Our target is a Knr4/Smi1-like domain-containing protein from Bacteroidota.

Here is its sequence: MEFEQYEQKLTTEDLAAFEQQYNITLPKAFKEHYLQYNGGYPPYENVKGTKHLFTINSFYPIKYGVLPIEKIISDYEKSGIVFDDKIPFAYDNGGNIYLISVAQNTYGYIYIVETECAEDKVFVLVSESFTDFLNSFH

And here is the starting minibinder: GRAFRRAATIALINQHDAYVQSDDEGEKDRIAETMIAILAALDEERRTGYIKQFAGLEGADELVRLLRAAQ

Nothing here is measured; every structure and outcome is a computed prediction.

We begin with I10→K + D17→M, in the binder's first helix. This variant is predicted to bind far less favorably than the starting design, our baseline. K10 swaps packing against target Q5 for a hydrogen bond, while M17 keeps target V66 and adds K71. Nearby, binder T9 and I13 lose packing. We cannot tell which edit does the damage.

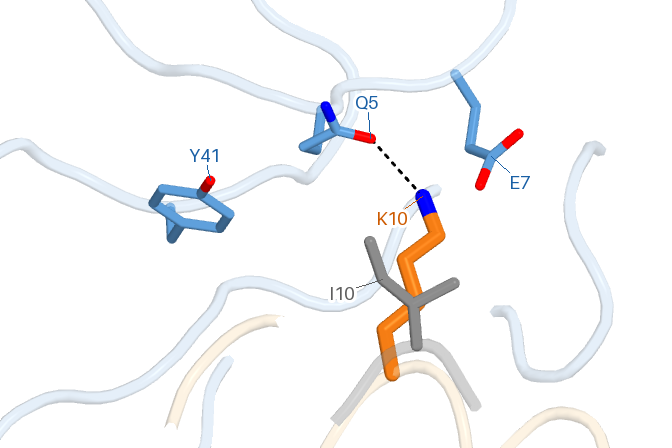
I10→K beside target Q5, E7 and Y41, with the old side chain gray, the new one orange and the target's residues blue. Throughout, dashed lines are the polar contacts of just the one model drawn; a bond that most other predictions lack is treated as absent in the text.

When we apply G49→T, in the third helix, binding should weaken sharply. The glycine just grazes target N93, G94 and G95, and with threonine no reliable pose emerges. There is probably too little room for a branched side chain.

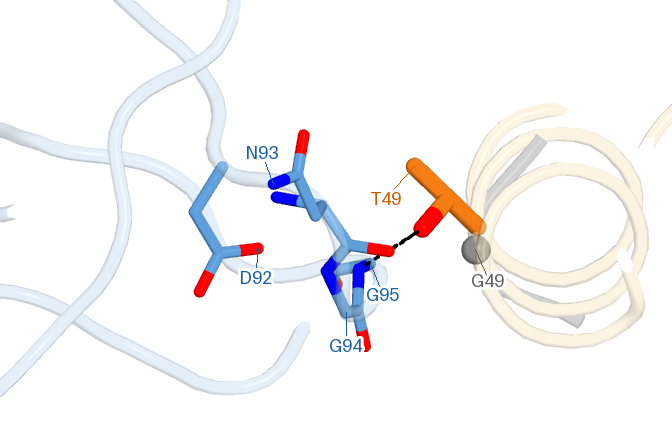
G49→T with target D92, N93, G94 and G95.

For the binder carrying K52→T, in the same helix, predicted association is strongly disfavored. Lysine hydrogen-bonds to the backbone of target G94 and lies against E116. Threonine only brushes target T115, so it seems too short for the job.

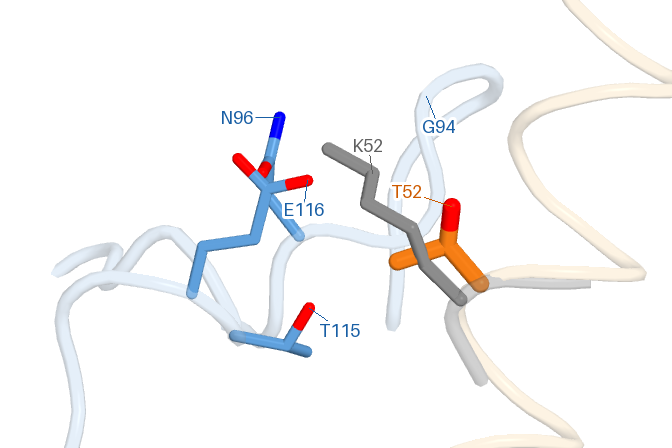
K52→T with target G94, T115 and E116.

With L57→R, in the loop after that helix, we expect a far inferior binder. Leucine nestles among target L67, D75 and Y76, whereas the arginine variant cannot be placed with confidence. This largely hydrophobic patch may resist burying a charge.

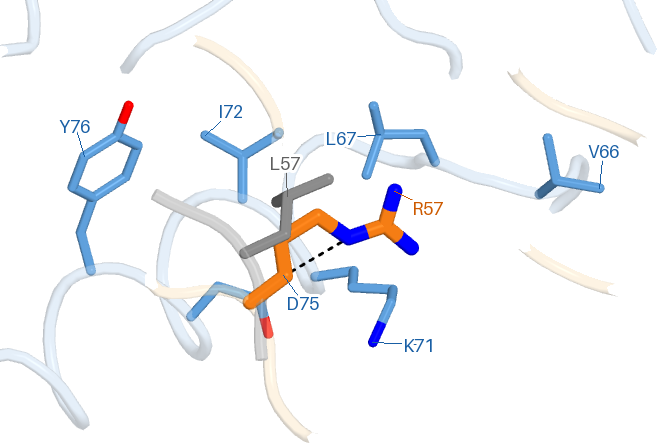
L57→R with target L67, I72, D75 and Y76.

Back in the first helix, the I13→M variant is modelled to bind less favorably than the baseline. Methionine keeps target L67 but trades V66 for Y91, and binder K52 loses its hydrogen bond to target G94. Both side chains are hydrophobic, so shape probably matters.

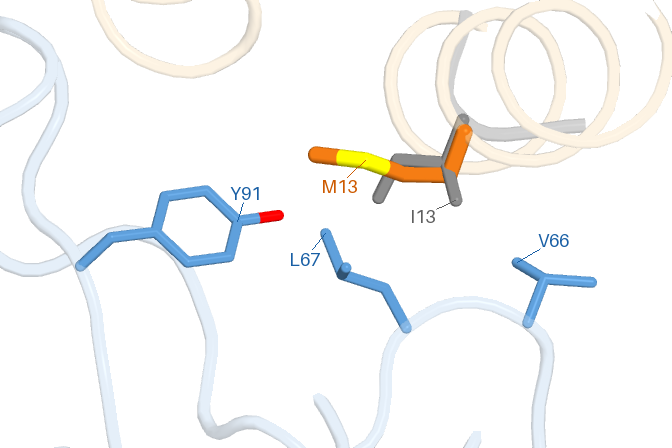
I13→M with target V66, L67 and Y91.

Apply R6→I, in that same helix, and binding should strengthen greatly. Arginine has a salt bridge to target E4 and a hydrogen bond to the backbone of P42. Isoleucine keeps just the packing against target Y41, while binder R2 takes over the bridge. Plausibly, isoleucine covers the aromatic ring without the cost of stripping water from a charge. This becomes our baseline.

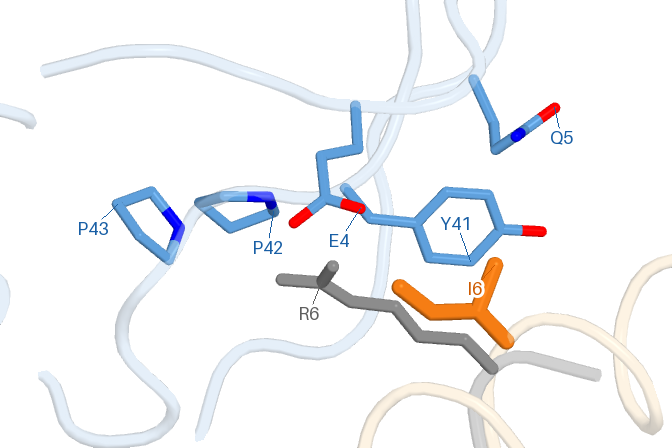
R6→I with target E4, Y41 and P42.

For L57→G + E58→R, computed association is strongly disfavored relative to this new baseline. Glycine gives up the leucine's packing against target L67, D75 and Y76. R58 loses the glutamate's salt bridge to target K78 and hardly reaches D75. The loop seems to lose its grip, though this pair alone cannot assign blame.

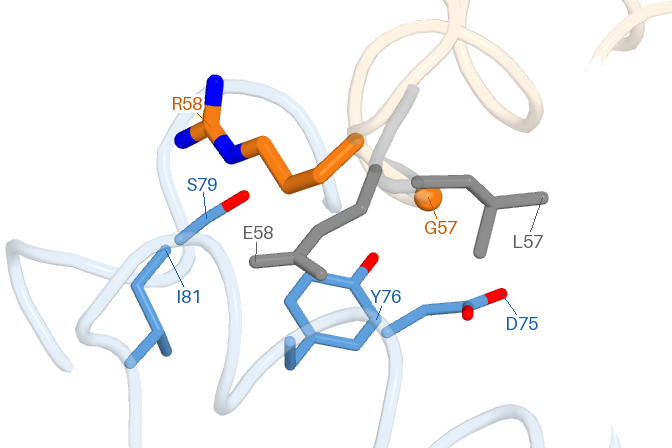
L57→G + E58→R with target D75, Y76 and S79, the old binder overlaid on the new pose.

With K52→T + Q53→W installed, the binder should prove far inferior. In the baseline, K52 also forms a salt bridge with target E114, and Q53 hydrogen-bonds to target Y60 and rests against Y91. The variant gives no dependable pose. The threonine was already costly alone, so we learn little about tryptophan.

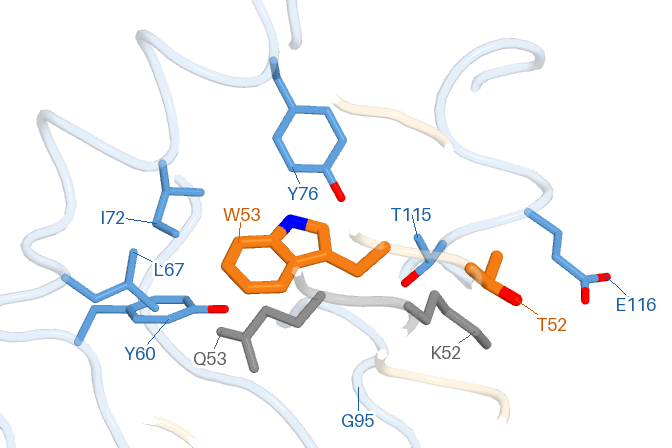
K52→T + Q53→W with target Y60, Y76 and E116.

The Q53→F variant is predicted to bind less favorably than the baseline. The ring meets target Y60, L67 and Y91, but cannot replace the glutamine's hydrogen bond to Y60, and the bond from its backbone to target Y76 goes too. Extra hydrophobic contact apparently does not compensate.

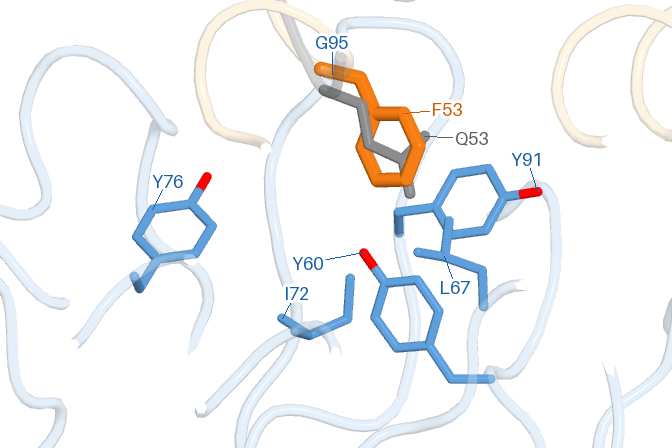
Q53→F with target Y60, L67, Y76 and Y91.

When we apply I6→R + R46→Q, binding should weaken substantially. The restored R6 hydrogen-bonds to the target backbone at P42, Y44, I56 and N57, while Q46, in the third helix, loses the salt bridge to target E45. Undoing the isoleucine probably explains at least part of the drop, despite those hydrogen bonds.

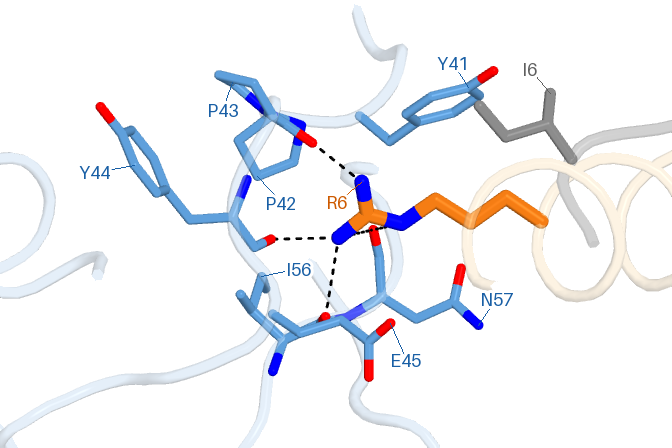
I6→R with target Y41, P42, Y44, I56 and N57.

For the binder carrying L57→F, back in the loop, predicted association is strongly disfavored. Phenylalanine keeps target L67 and gains I72 but loses D75 and Y76. The backbones of binder Q53 and G56 also lose their hydrogen bonds to target Y76 and S79. Leucine's shape seems to matter as well as its hydrophobicity.

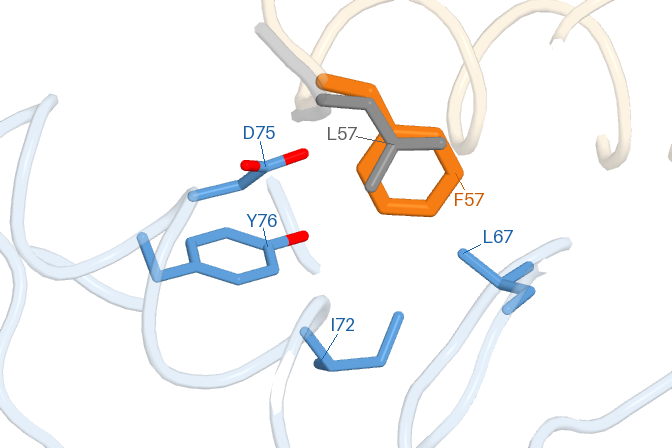
L57→F with target L67, I72, D75 and Y76.

With I6→K installed, we expect a much poorer binder. Lysine still lies against target Y41 and even adds a salt bridge to E4. Like arginine, it trails isoleucine, which suggests that a positive charge here costs more than it returns.

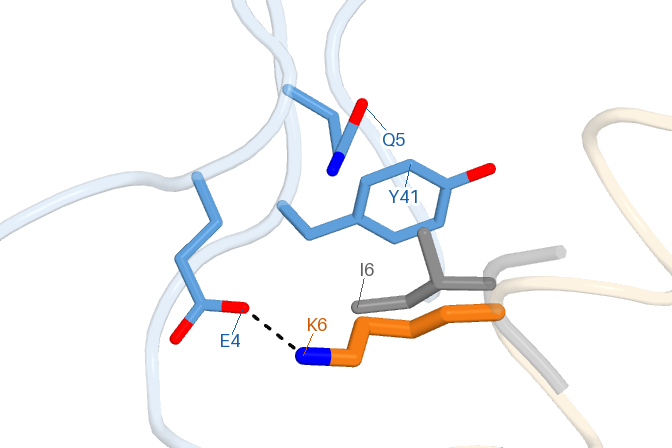
I6→K with target E4, Q5 and Y41.

The D17→F + R46→Y variant is modelled to bind far less favorably than the baseline. F17 retains contact with target V66, and Y46 with target N93, but the salt bridge to target E45 disappears. Both variants that replace binder R46 fare badly, hinting that its charge matters, although neither isolates it.

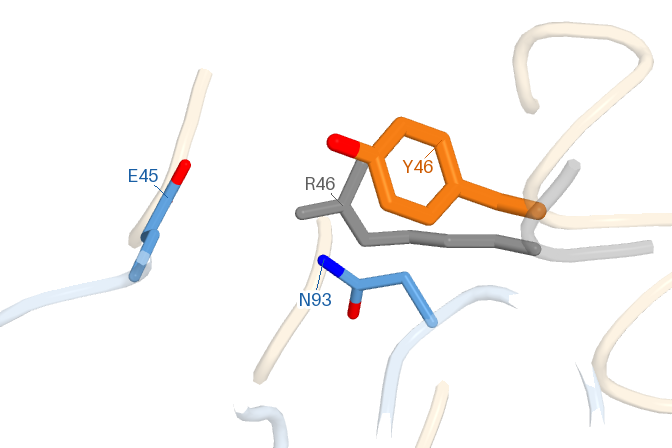
R46→Y with target E45 and N93.

Apply K52→H, and the predicted hold on the target weakens greatly. Histidine hydrogen-bonds to target E116, but forfeits the bond to G94 and the salt bridge to E114. Taken with threonine, this points to a need for lysine's reach and charge.

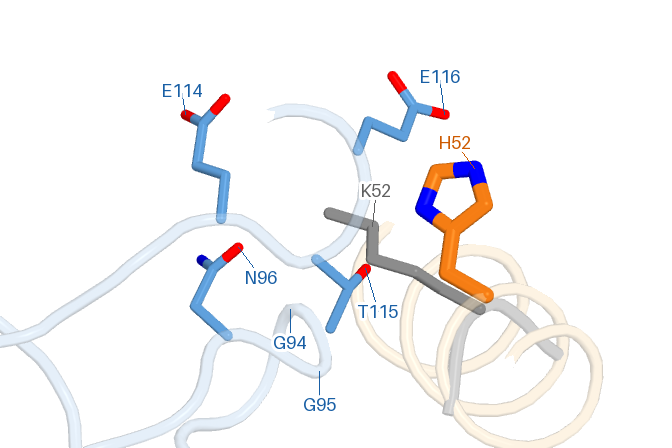
K52→H with target G94, E114 and E116.

For R2→W + Y50→F, computed association is strongly disfavored. W2, in the first helix, lies against target E4, P42 and P43, giving up arginine's salt bridge and hydrogen bonds. F50, in the third helix, lacks the hydroxyl that bonds to target N57, and scarcely meets Y91. Either loss could be responsible.

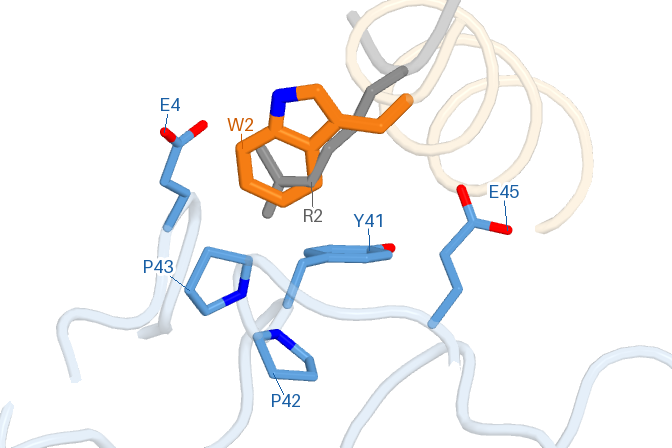
R2→W with target E4, Y41, P42 and P43.

With T9→G + A60→S installed, we expect a binder superior to the baseline. Glycine, in the first helix, sheds most of threonine's contact with target Y41. Binder position 60, in the fourth helix, has no consistent target contact before or after. The contacts do not explain this gain, and we carry both edits into the baseline without crediting either.

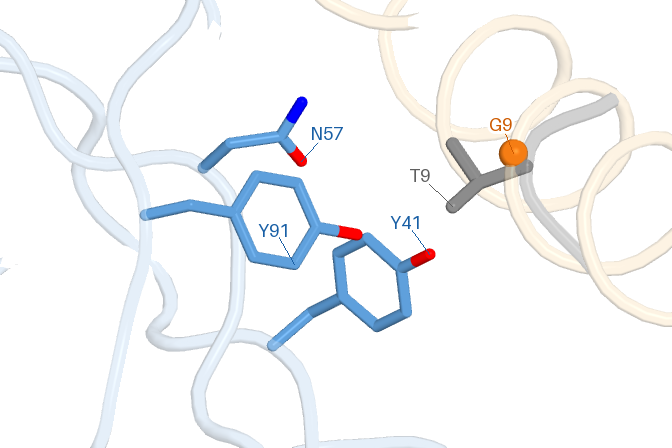
T9→G with target Y41, N57 and Y91.

The I6→W + G9→I variant is predicted to bind far less favorably than this new baseline. Tryptophan spreads beyond target Y41 to Q5 and S58, and I9 only skims target Y91. Neighboring binder I10 loses its packing against target Q5 and Y41, so the added bulk may shift the helix.

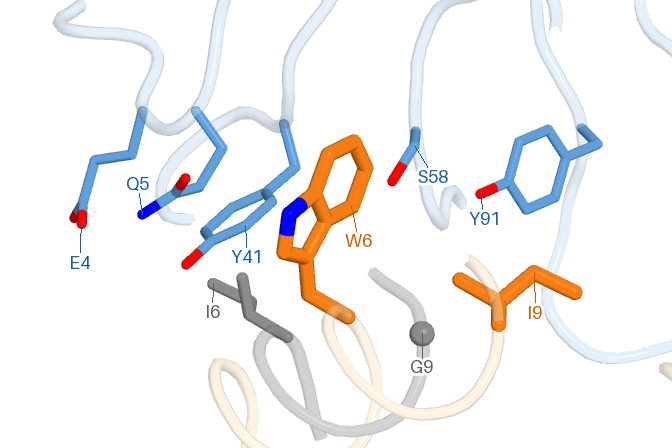
I6→W + G9→I with target Q5, Y41, S58 and Y91.

When we apply E58→R, predicted binding stays about level with the baseline, which we keep. The residue's backbone still hydrogen-bonds to target D75. Glutamate pairs with target K78 but sits near the negative D75; arginine relieves that repulsion but faces the positive K78. This tolerance suggests that losing binder L57 was the main problem in L57→G + E58→R.

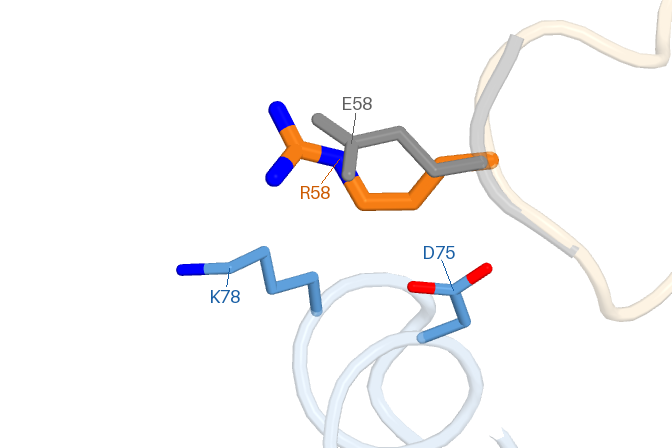
E58→R with target D75 and K78.

So our best design carries R6→I + T9→G + A60→S, and is predicted, in a confidently modelled complex, to bind far better than the start.

Here is its sequence: GRAFRIAAGIALINQHDAYVQSDDEGEKDRIAETMIAILAALDEERRTGYIKQFAGLEGSDELVRLLRAAQ

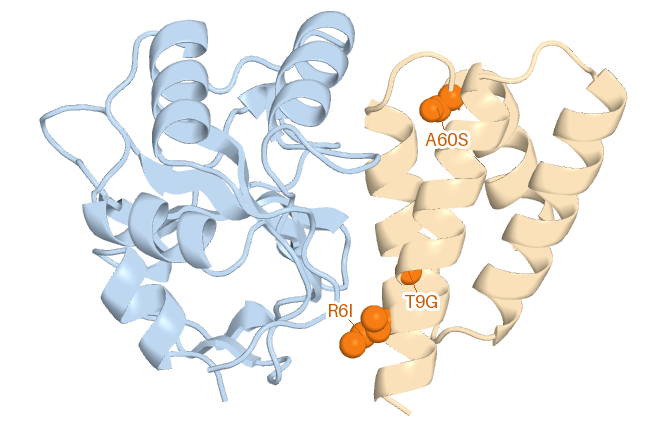
The final complex, with the target pale blue, the binder pale orange and the side chains that differ from the start as orange spheres.

What does this target want from a binder? The predictions favor medium-sized, branched hydrophobic side chains: I6 on target Y41, I13 on target V66 and L67, and L57 among target L67, D75 and Y76. In the third helix, they favor a long, positive K52 reaching target G94 and E114, a polar Q53 bonding to target Y60, and a tiny G49. Binder R2, I10, R46 and Y50 look worth keeping, as do G9 and S60, though that evidence comes from paired edits. Binder position 58 tolerates either charge.

The predictions advise against a positive charge at binder position 6 or 57, added bulk at 49, a shorter side chain at 52, and an aromatic ring at 53 or 57.